# Substitutions in a nanobody designed against a Clostridia protein

The target was the phosphomevalonate dehydratase small subunit-like domain-containing protein from Clostridia: MPNRIIGKVVIDGDCQGELVVSQQAFSFFGGFDFETGKIVDPKSDVFGLCLKDKIFAYPRGKGSSSTAGVILEALRQGVAPKAVINIESEKILAVGSIVAQVAFGWKLPVISISKEDFDIISSGGYVKINNGCIEYSAG

The starting nanobody, numbered sequentially along its chain, was: EVQLVESGGGLVQAGGSLRLSCVASGITVEDALLAWYRQPPGNERDWVATIFEDFIEYADSVKGRFTVSRDNAKNTLYLQMNSLEPEDTATYYCWDYDNKIWGQGTLVTVSS

Backbone model:
Amino acid sequence: MPNRIIGKVVIDGDCQGELVVSQQAFSFFGGFDFETGKIVDPKSDVFGLCLKDKIFAYPRGKGSSSTAGVILEALRQGVAPKAVINIESEKILAVGSIVAQVAFGWKLPVISISKEDFDIISSGGYVKINNGCIEYSAG
Amino acid sequence: EVQLVESGGGLVQAGGSLRLSCVASGITVEDALLAWYRQPPGNERDWVATIFEDFIEYADSVKGRFTVSRDNAKNTLYLQMNSLEPEDTATYYCWDYDNKIWGQGTLVTVSS
Repeated sequence: MPNRIIGKVVIDGDCQGELVVSQQAFSFFGGFDFETGKIVDPKSDVFGLCLKDKIFAYPRGKGSSSTAGVILEALRQGVAPKAVINIESEKILAVGSIVAQVAFGWKLPVISISKEDFDIISSGGYVKINNGCIEYSAG
Repeated sequence: EVQLVESGGGLVQAGGSLRLSCVASGITVEDALLAWYRQPPGNERDWVATIFEDFIEYADSVKGRFTVSRDNAKNTLYLQMNSLEPEDTATYYCWDYDNKIWGQGTLVTVSS
């Protein structure tokens, strides 16, 4: 039976896809290659994975103001994740998503979930996101 | 309460310049996620620019002609508009994304 997780919608949008889950704070600036869609921080627990067509979950950002620009370019290049799930949403990530939507009509949903719910999900799982409700199935 | 008050609009000939102001209360402009939008007569509001911390982005139609800045001491957001064209005629609004608050707007009319 899929688990239902009720998230807080930071940036609205519906999508579904395979999860990539990191247990570490993450920054798209420095940790993500917007030309390949790959995680390039060699210390990352998900190093080398490609986020294109995936839903990416990580607990919190690292506060880099350059994240908005990286997200815009990742969306332009078609290698951004389909959505982001956090425990603590990063405002600069949300800014990137907002500007992408208003400037170009590009979508990047951002959902915040509890730590308890974050501990349930794992890489290789599958999620469906509808109006902040996440249906999770283990891999 | 959060309030945004735009001013500085007026009538200007094509090629001219205007500087719009958005005075904020209830928020700190330095820390806020703010935008300029404009609504041409009879049309929907169009995005002009967004500013947050060091991040600034402009609509393609105004890039190179318009500049967003802040005066933190006056808690004011500015829009410097140069090389104005008749297509820039609109009511200009500032917007606070977090609180979902619009200002009342200031009208800019660009005559040919």

All structures and effects on binding were computed by a model, not measured.

1. The first candidate carried F52V/F55Y in the nanobody's CDR2. F52 had rested against target K91, I92 and V95, and F55 against target A68, L72, V95 and V99. Predicted binding was greatly reduced from the start. The model found no reliable placement, possibly because valine could not fill the ring's space, though either substitution could have been responsible.

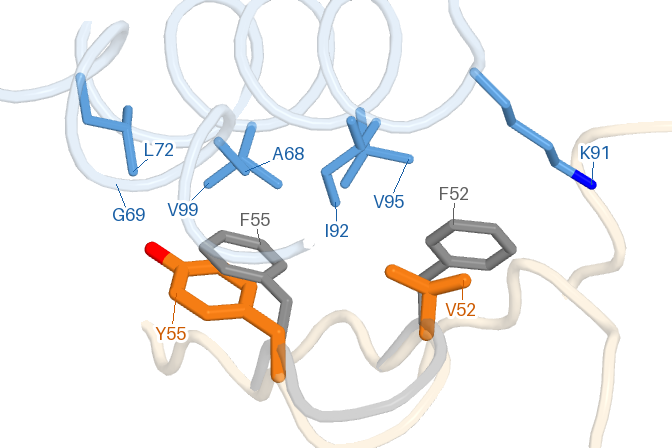
F52V/F55Y overlaid on the earlier pose near target L72, K91 and V95, with old side chains gray, new ones orange and target residues blue. Dashes in these pictures mark polar contacts in a single prediction; some don't hold up in repeat predictions, and the text doesn't count them.

2. E57D shortened a CDR2 side chain that lay against target V99. Predicted affinity was lower than for the starting sequence, which remained the working design. Aspartate still reached V99, so the contacts did not explain the drop.

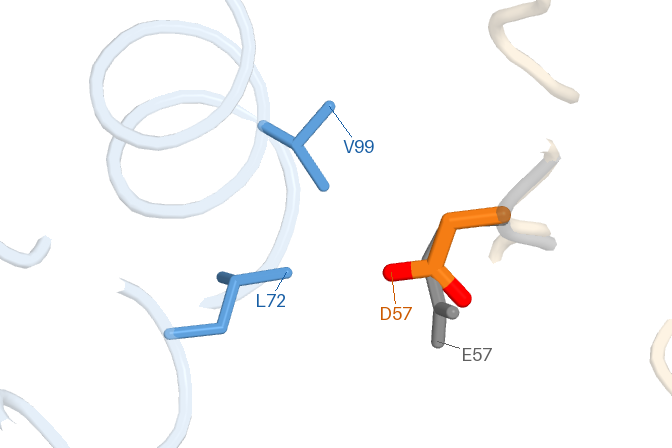
E57D beside target L72 and V99.

3. T50S/Y97I changed a CDR2 threonine touching target V99 and a CDR3 tyrosine touching target I98. By the model, this candidate was much less likely to bind. Serine only grazed V99, while isoleucine kept I98 and binder L33 reached it too. Losing the methyl group, the ring or both may have left this nonpolar surface less well covered.

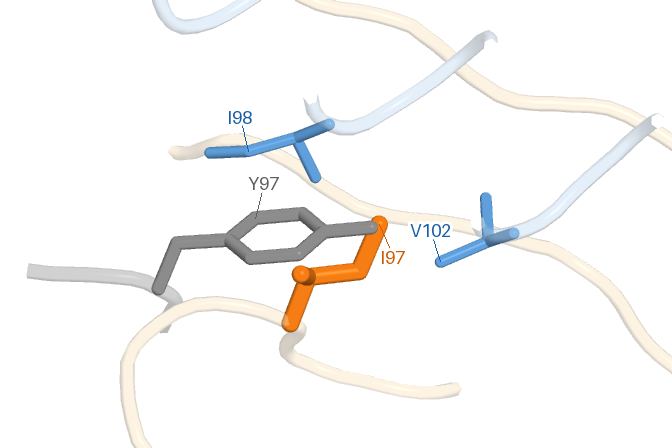
Y97I with target I98 and V102.

4. E57Y/K100Q replaced the glutamate next to target V99 and a CDR3 lysine with no lasting target contact. Predicted binding improved, and this became the working design. Y57 met target L72 and F104 as well as V99, while Q100 found no regular partner. An aromatic ring plausibly suited that hydrophobic patch better than a carboxylate, although neither substitution was tested alone.

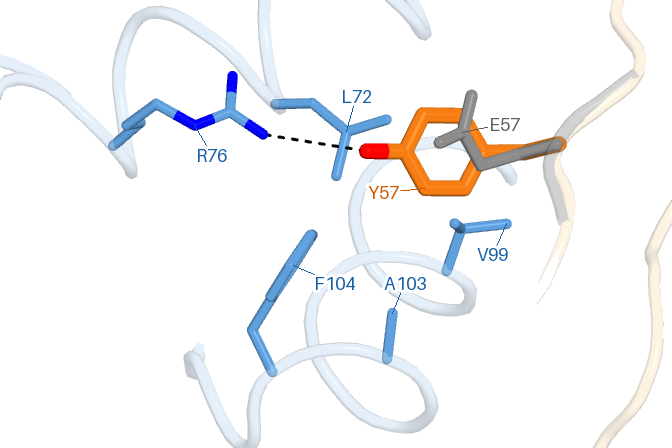
E57Y among target L72, V99 and F104.

5. Next came F55R/Y57H/Y97N. F55 had covered target A68, L72, V95 and V99, Y57 had met target L72, V99 and F104, and Y97 had touched target I98. Predicted affinity was far lower, and no dependable complex emerged. The more polar side chains were probably costly to bury against so much hydrocarbon.

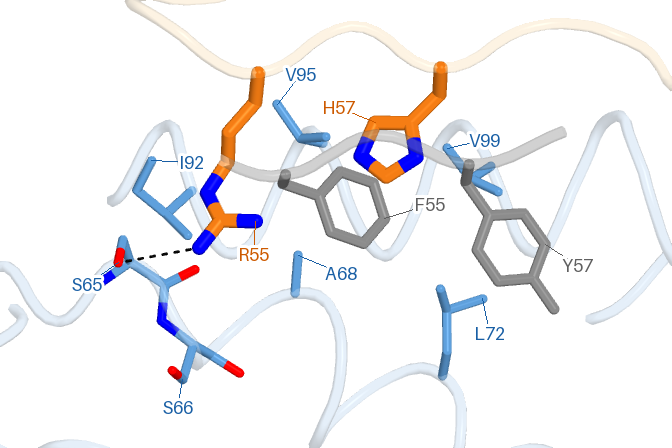
F55R/Y57H near target A68, L72, V95 and V99.

6. F55E put an acid in place of the ring contacting target A68, L72, V95 and V99. The model rated it less likely to bind than the working design. Glutamate lay against target S65 and I92 instead. Elsewhere, binder D31 gained a backbone hydrogen bond to target K91, while binder T50 and Y57 lost target V99 and F104, respectively. A charge beside I92 may have been unfavorable.

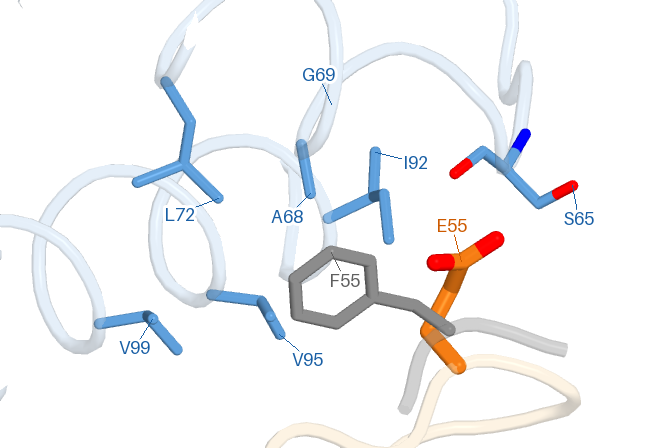
F55E with target S65, A68, L72 and I92.

7. D98L swapped out the CDR3 aspartate that formed a salt bridge with target K91. Predicted binding was sharply reduced, and the nanobody could not be placed with confidence. Leucine branches like aspartate but has no charge, so this single substitution suggested that the ion pair mattered.

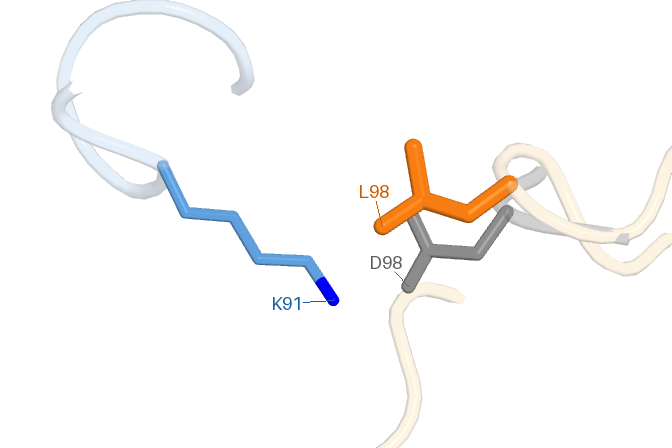
D98L superimposed on the earlier pose beside target K91.

8. L33A trimmed a CDR1 leucine resting on target V95. The result was a much lower predicted affinity, with no trustworthy binding geometry. Alanine's methyl group was presumably too short to fill the space against the target helix.

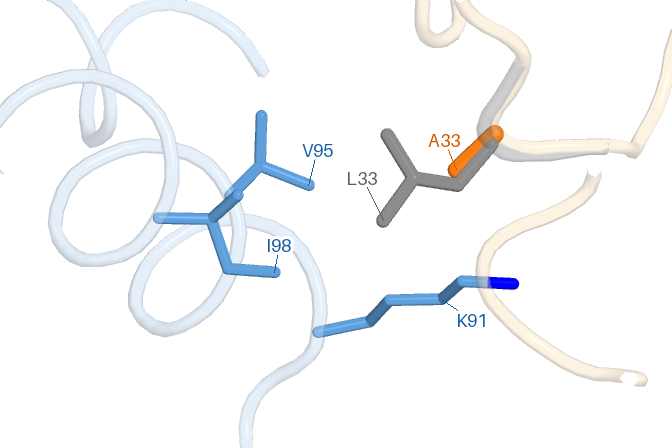
L33A overlaid on the earlier pose near target K91, V95 and I98.

9. F55V exchanged the ring on target A68, L72, V95 and V99 for a small branched side chain. Predicted affinity was higher, and V55 joined the working design. Valine sat against target S65 and I92. Binder D31 gained a backbone hydrogen bond to target K91, binder L33 reached target I98, binder Y57 traded target F104 for A68, and binder T50 eased off target V99. Glutamate had produced similar shifts with the opposite result, so valine's compact, nonpolar character probably made the difference.

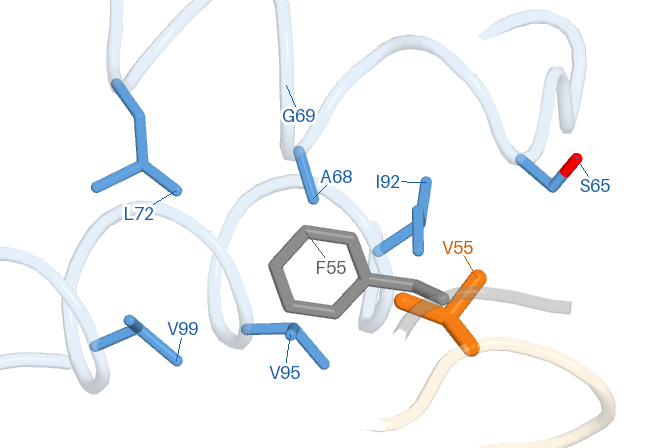
F55V among target S65, A68, L72 and I92.

10. T50H/F52L/Y57D altered CDR2. T50 had only skimmed target I98 and V99, and F52 had contacted target K91, I92 and V95. Y57 by now lay across target A68, L72, V95 and V99 and hydrogen bonded to the backbone of target G69. This candidate was far less likely to bind, by the model, and its orientation was uncertain. Replacing that well-connected tyrosine with a short acid was one plausible cause.

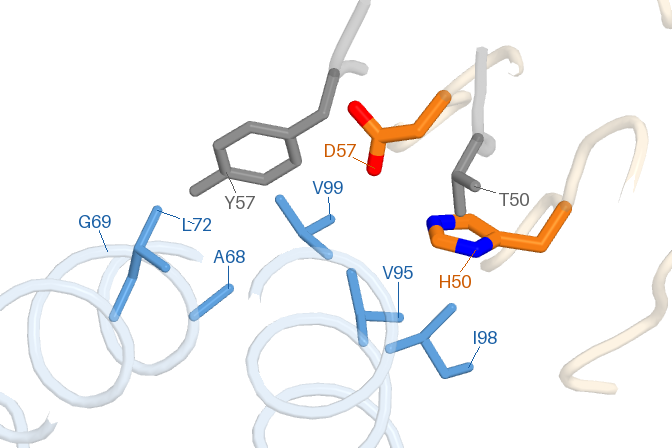
T50H/Y57D near target G69, L72, I98 and V99.

11. D31I/D98S changed two binder partners of target K91: D31 in CDR1, with its backbone hydrogen bond, and D98, with its salt bridge. Predicted binding fell steeply, leaving no convincing arrangement to inspect. Given the D98L result, losing the charge at position 98 may have been enough.

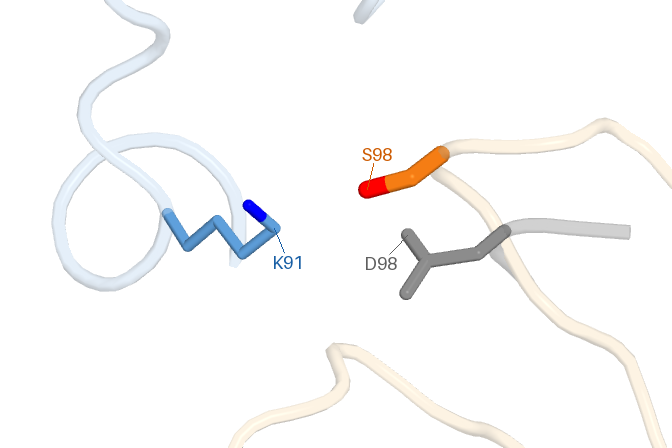
D98S next to target K91.

12. In F52I/V55R/Y57H, the old phenylalanine had touched target K91, I92 and V95, the valine target S65 and I92, and the tyrosine target A68, G69, L72, V95 and V99. Predicted affinity dropped far below that of the working design. The model did not settle on a complex, perhaps because a bulky charge arrived just as aromatic surface was lost.

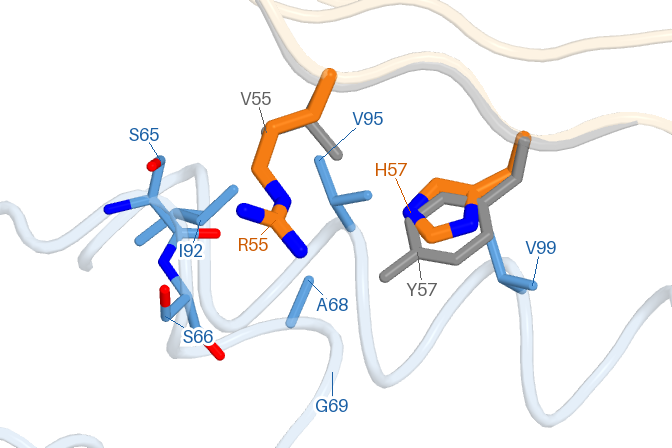
V55R/Y57H laid over the earlier pose near target S65, G69, I92 and V99.

13. V55L/Y97R replaced the valine on target S65 and I92 and the tyrosine now touching target I11 and I98. A large reduction in predicted binding followed. Leucine kept valine's partners, and arginine touched target V10 and I98 and hydrogen bonded to the V10 backbone, but binder Y57 lost its hydrogen bond to target G69. The new bond may not have repaid that loss or the cost of a charge beside nonpolar residues.

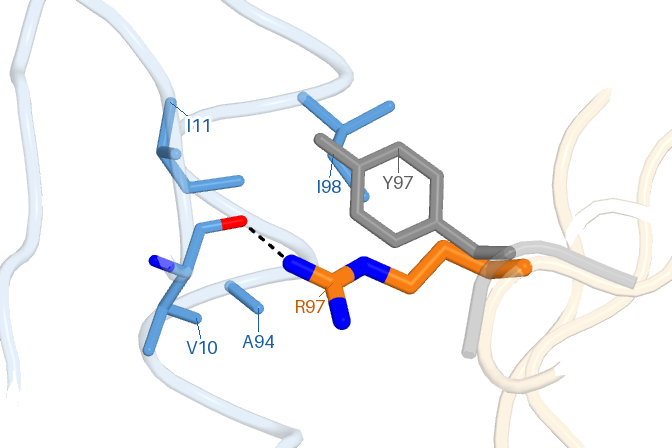
Y97R with target V10, I11 and I98.

14. F52K placed lysine where the ring had met target K91, I92 and V95. The model judged binding much less likely and gave no reliable placement. A flexible cation probably covered I92 and V95 poorly and may have repelled K91.

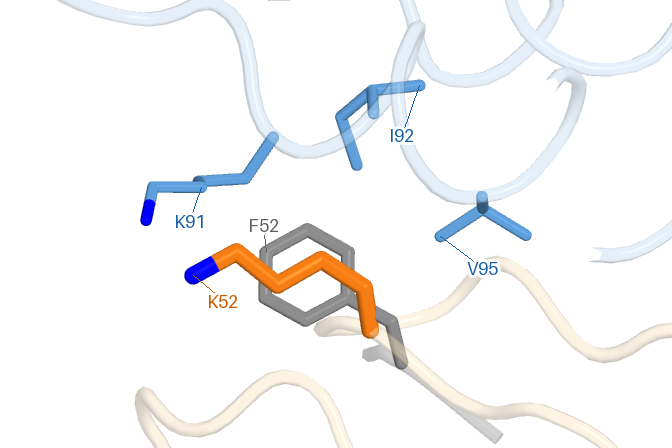
F52K beside target K91, I92 and V95.

15. L33R/Y97D changed the leucine on target V95 and I98 and the tyrosine on target I11 and I98. Predicted affinity was far lower, and the binding geometry was unresolved. Either new charge would likely have had to shed water against hydrophobic side chains that offered little in return.

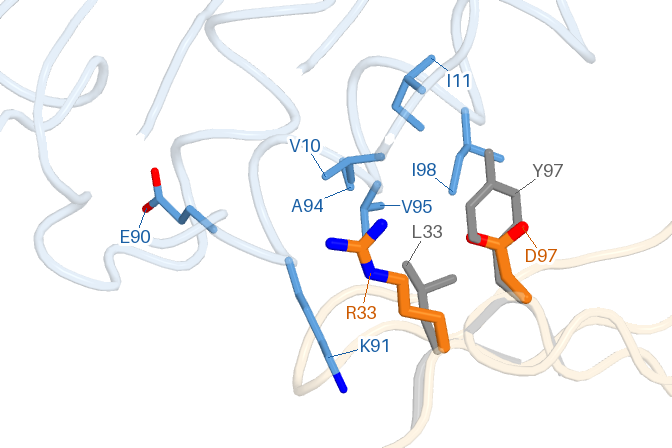
L33R/Y97D superimposed on the earlier pose near target I11, V95 and I98.

16. D31Y/F52Y/Y97F involved every CDR. D31 had made the backbone hydrogen bond to target K91, F52 had touched target K91, I92 and V95, and Y97 had touched target I11 and I98. Predicted binding improved, and the substitutions were kept. Y31 only brushed K91, Y52 retained the old ring's partners, F97 added target A94, and binder L33 regained contact with K91. Keeping both rings while adjusting their hydroxyls may have refined the fit, but no substitution could be credited individually.

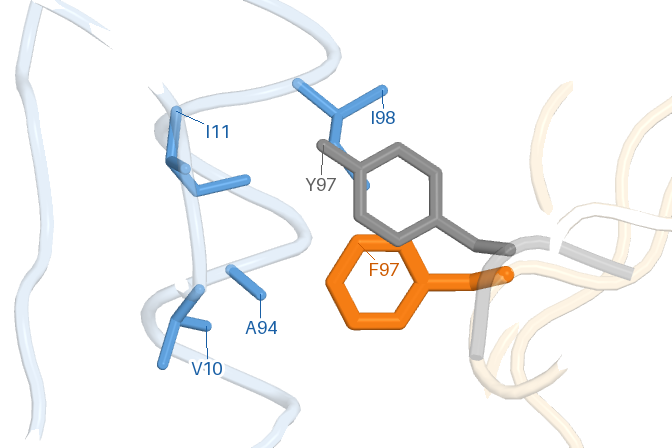
Y97F among target I11, A94 and I98.

The best design carried D31Y/F52Y/F55V/E57Y/Y97F/K100Q, with a confidently modelled interface and much higher predicted affinity than the start: EVQLVESGGGLVQAGGSLRLSCVASGITVEYALLAWYRQPPGNERDWVATIYEDVIYYADSVKGRFTVSRDNAKNTLYLQMNSLEPEDTATYYCWDFDNQIWGQGTLVTVSS

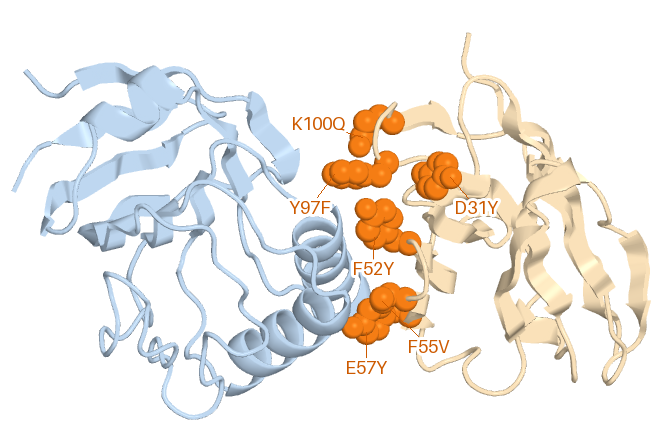
The final complex, with the target pale blue, the binder pale orange and side chains that differ from the start as orange spheres.

Overall, the predictions favored nonpolar coverage of the target's helices together with a salt bridge from binder D98 to target K91. They favored leucine at binder position 33, against target K91, V95 and I98, and phenylalanine or tyrosine at 52, over target K91, I92 and V95. Compact valine did best at 55, beside target I92. Tyrosine suited 57, where it spanned target A68, L72, V95 and V99 and hydrogen bonded to the G69 backbone. A ring also appeared preferable at 97, against target I11, A94 and I98, though that position was never changed alone. Framework W47 covered target V99, V102 and A103 but was never varied.

The predictions argued against shrinking binder L33 to alanine, removing the charge of D98, or putting charges at 52, 55 or 57. On the weaker evidence of combined substitutions, they also disfavored charges at 33 and 97 and aliphatic replacements for the rings at 52 and 97.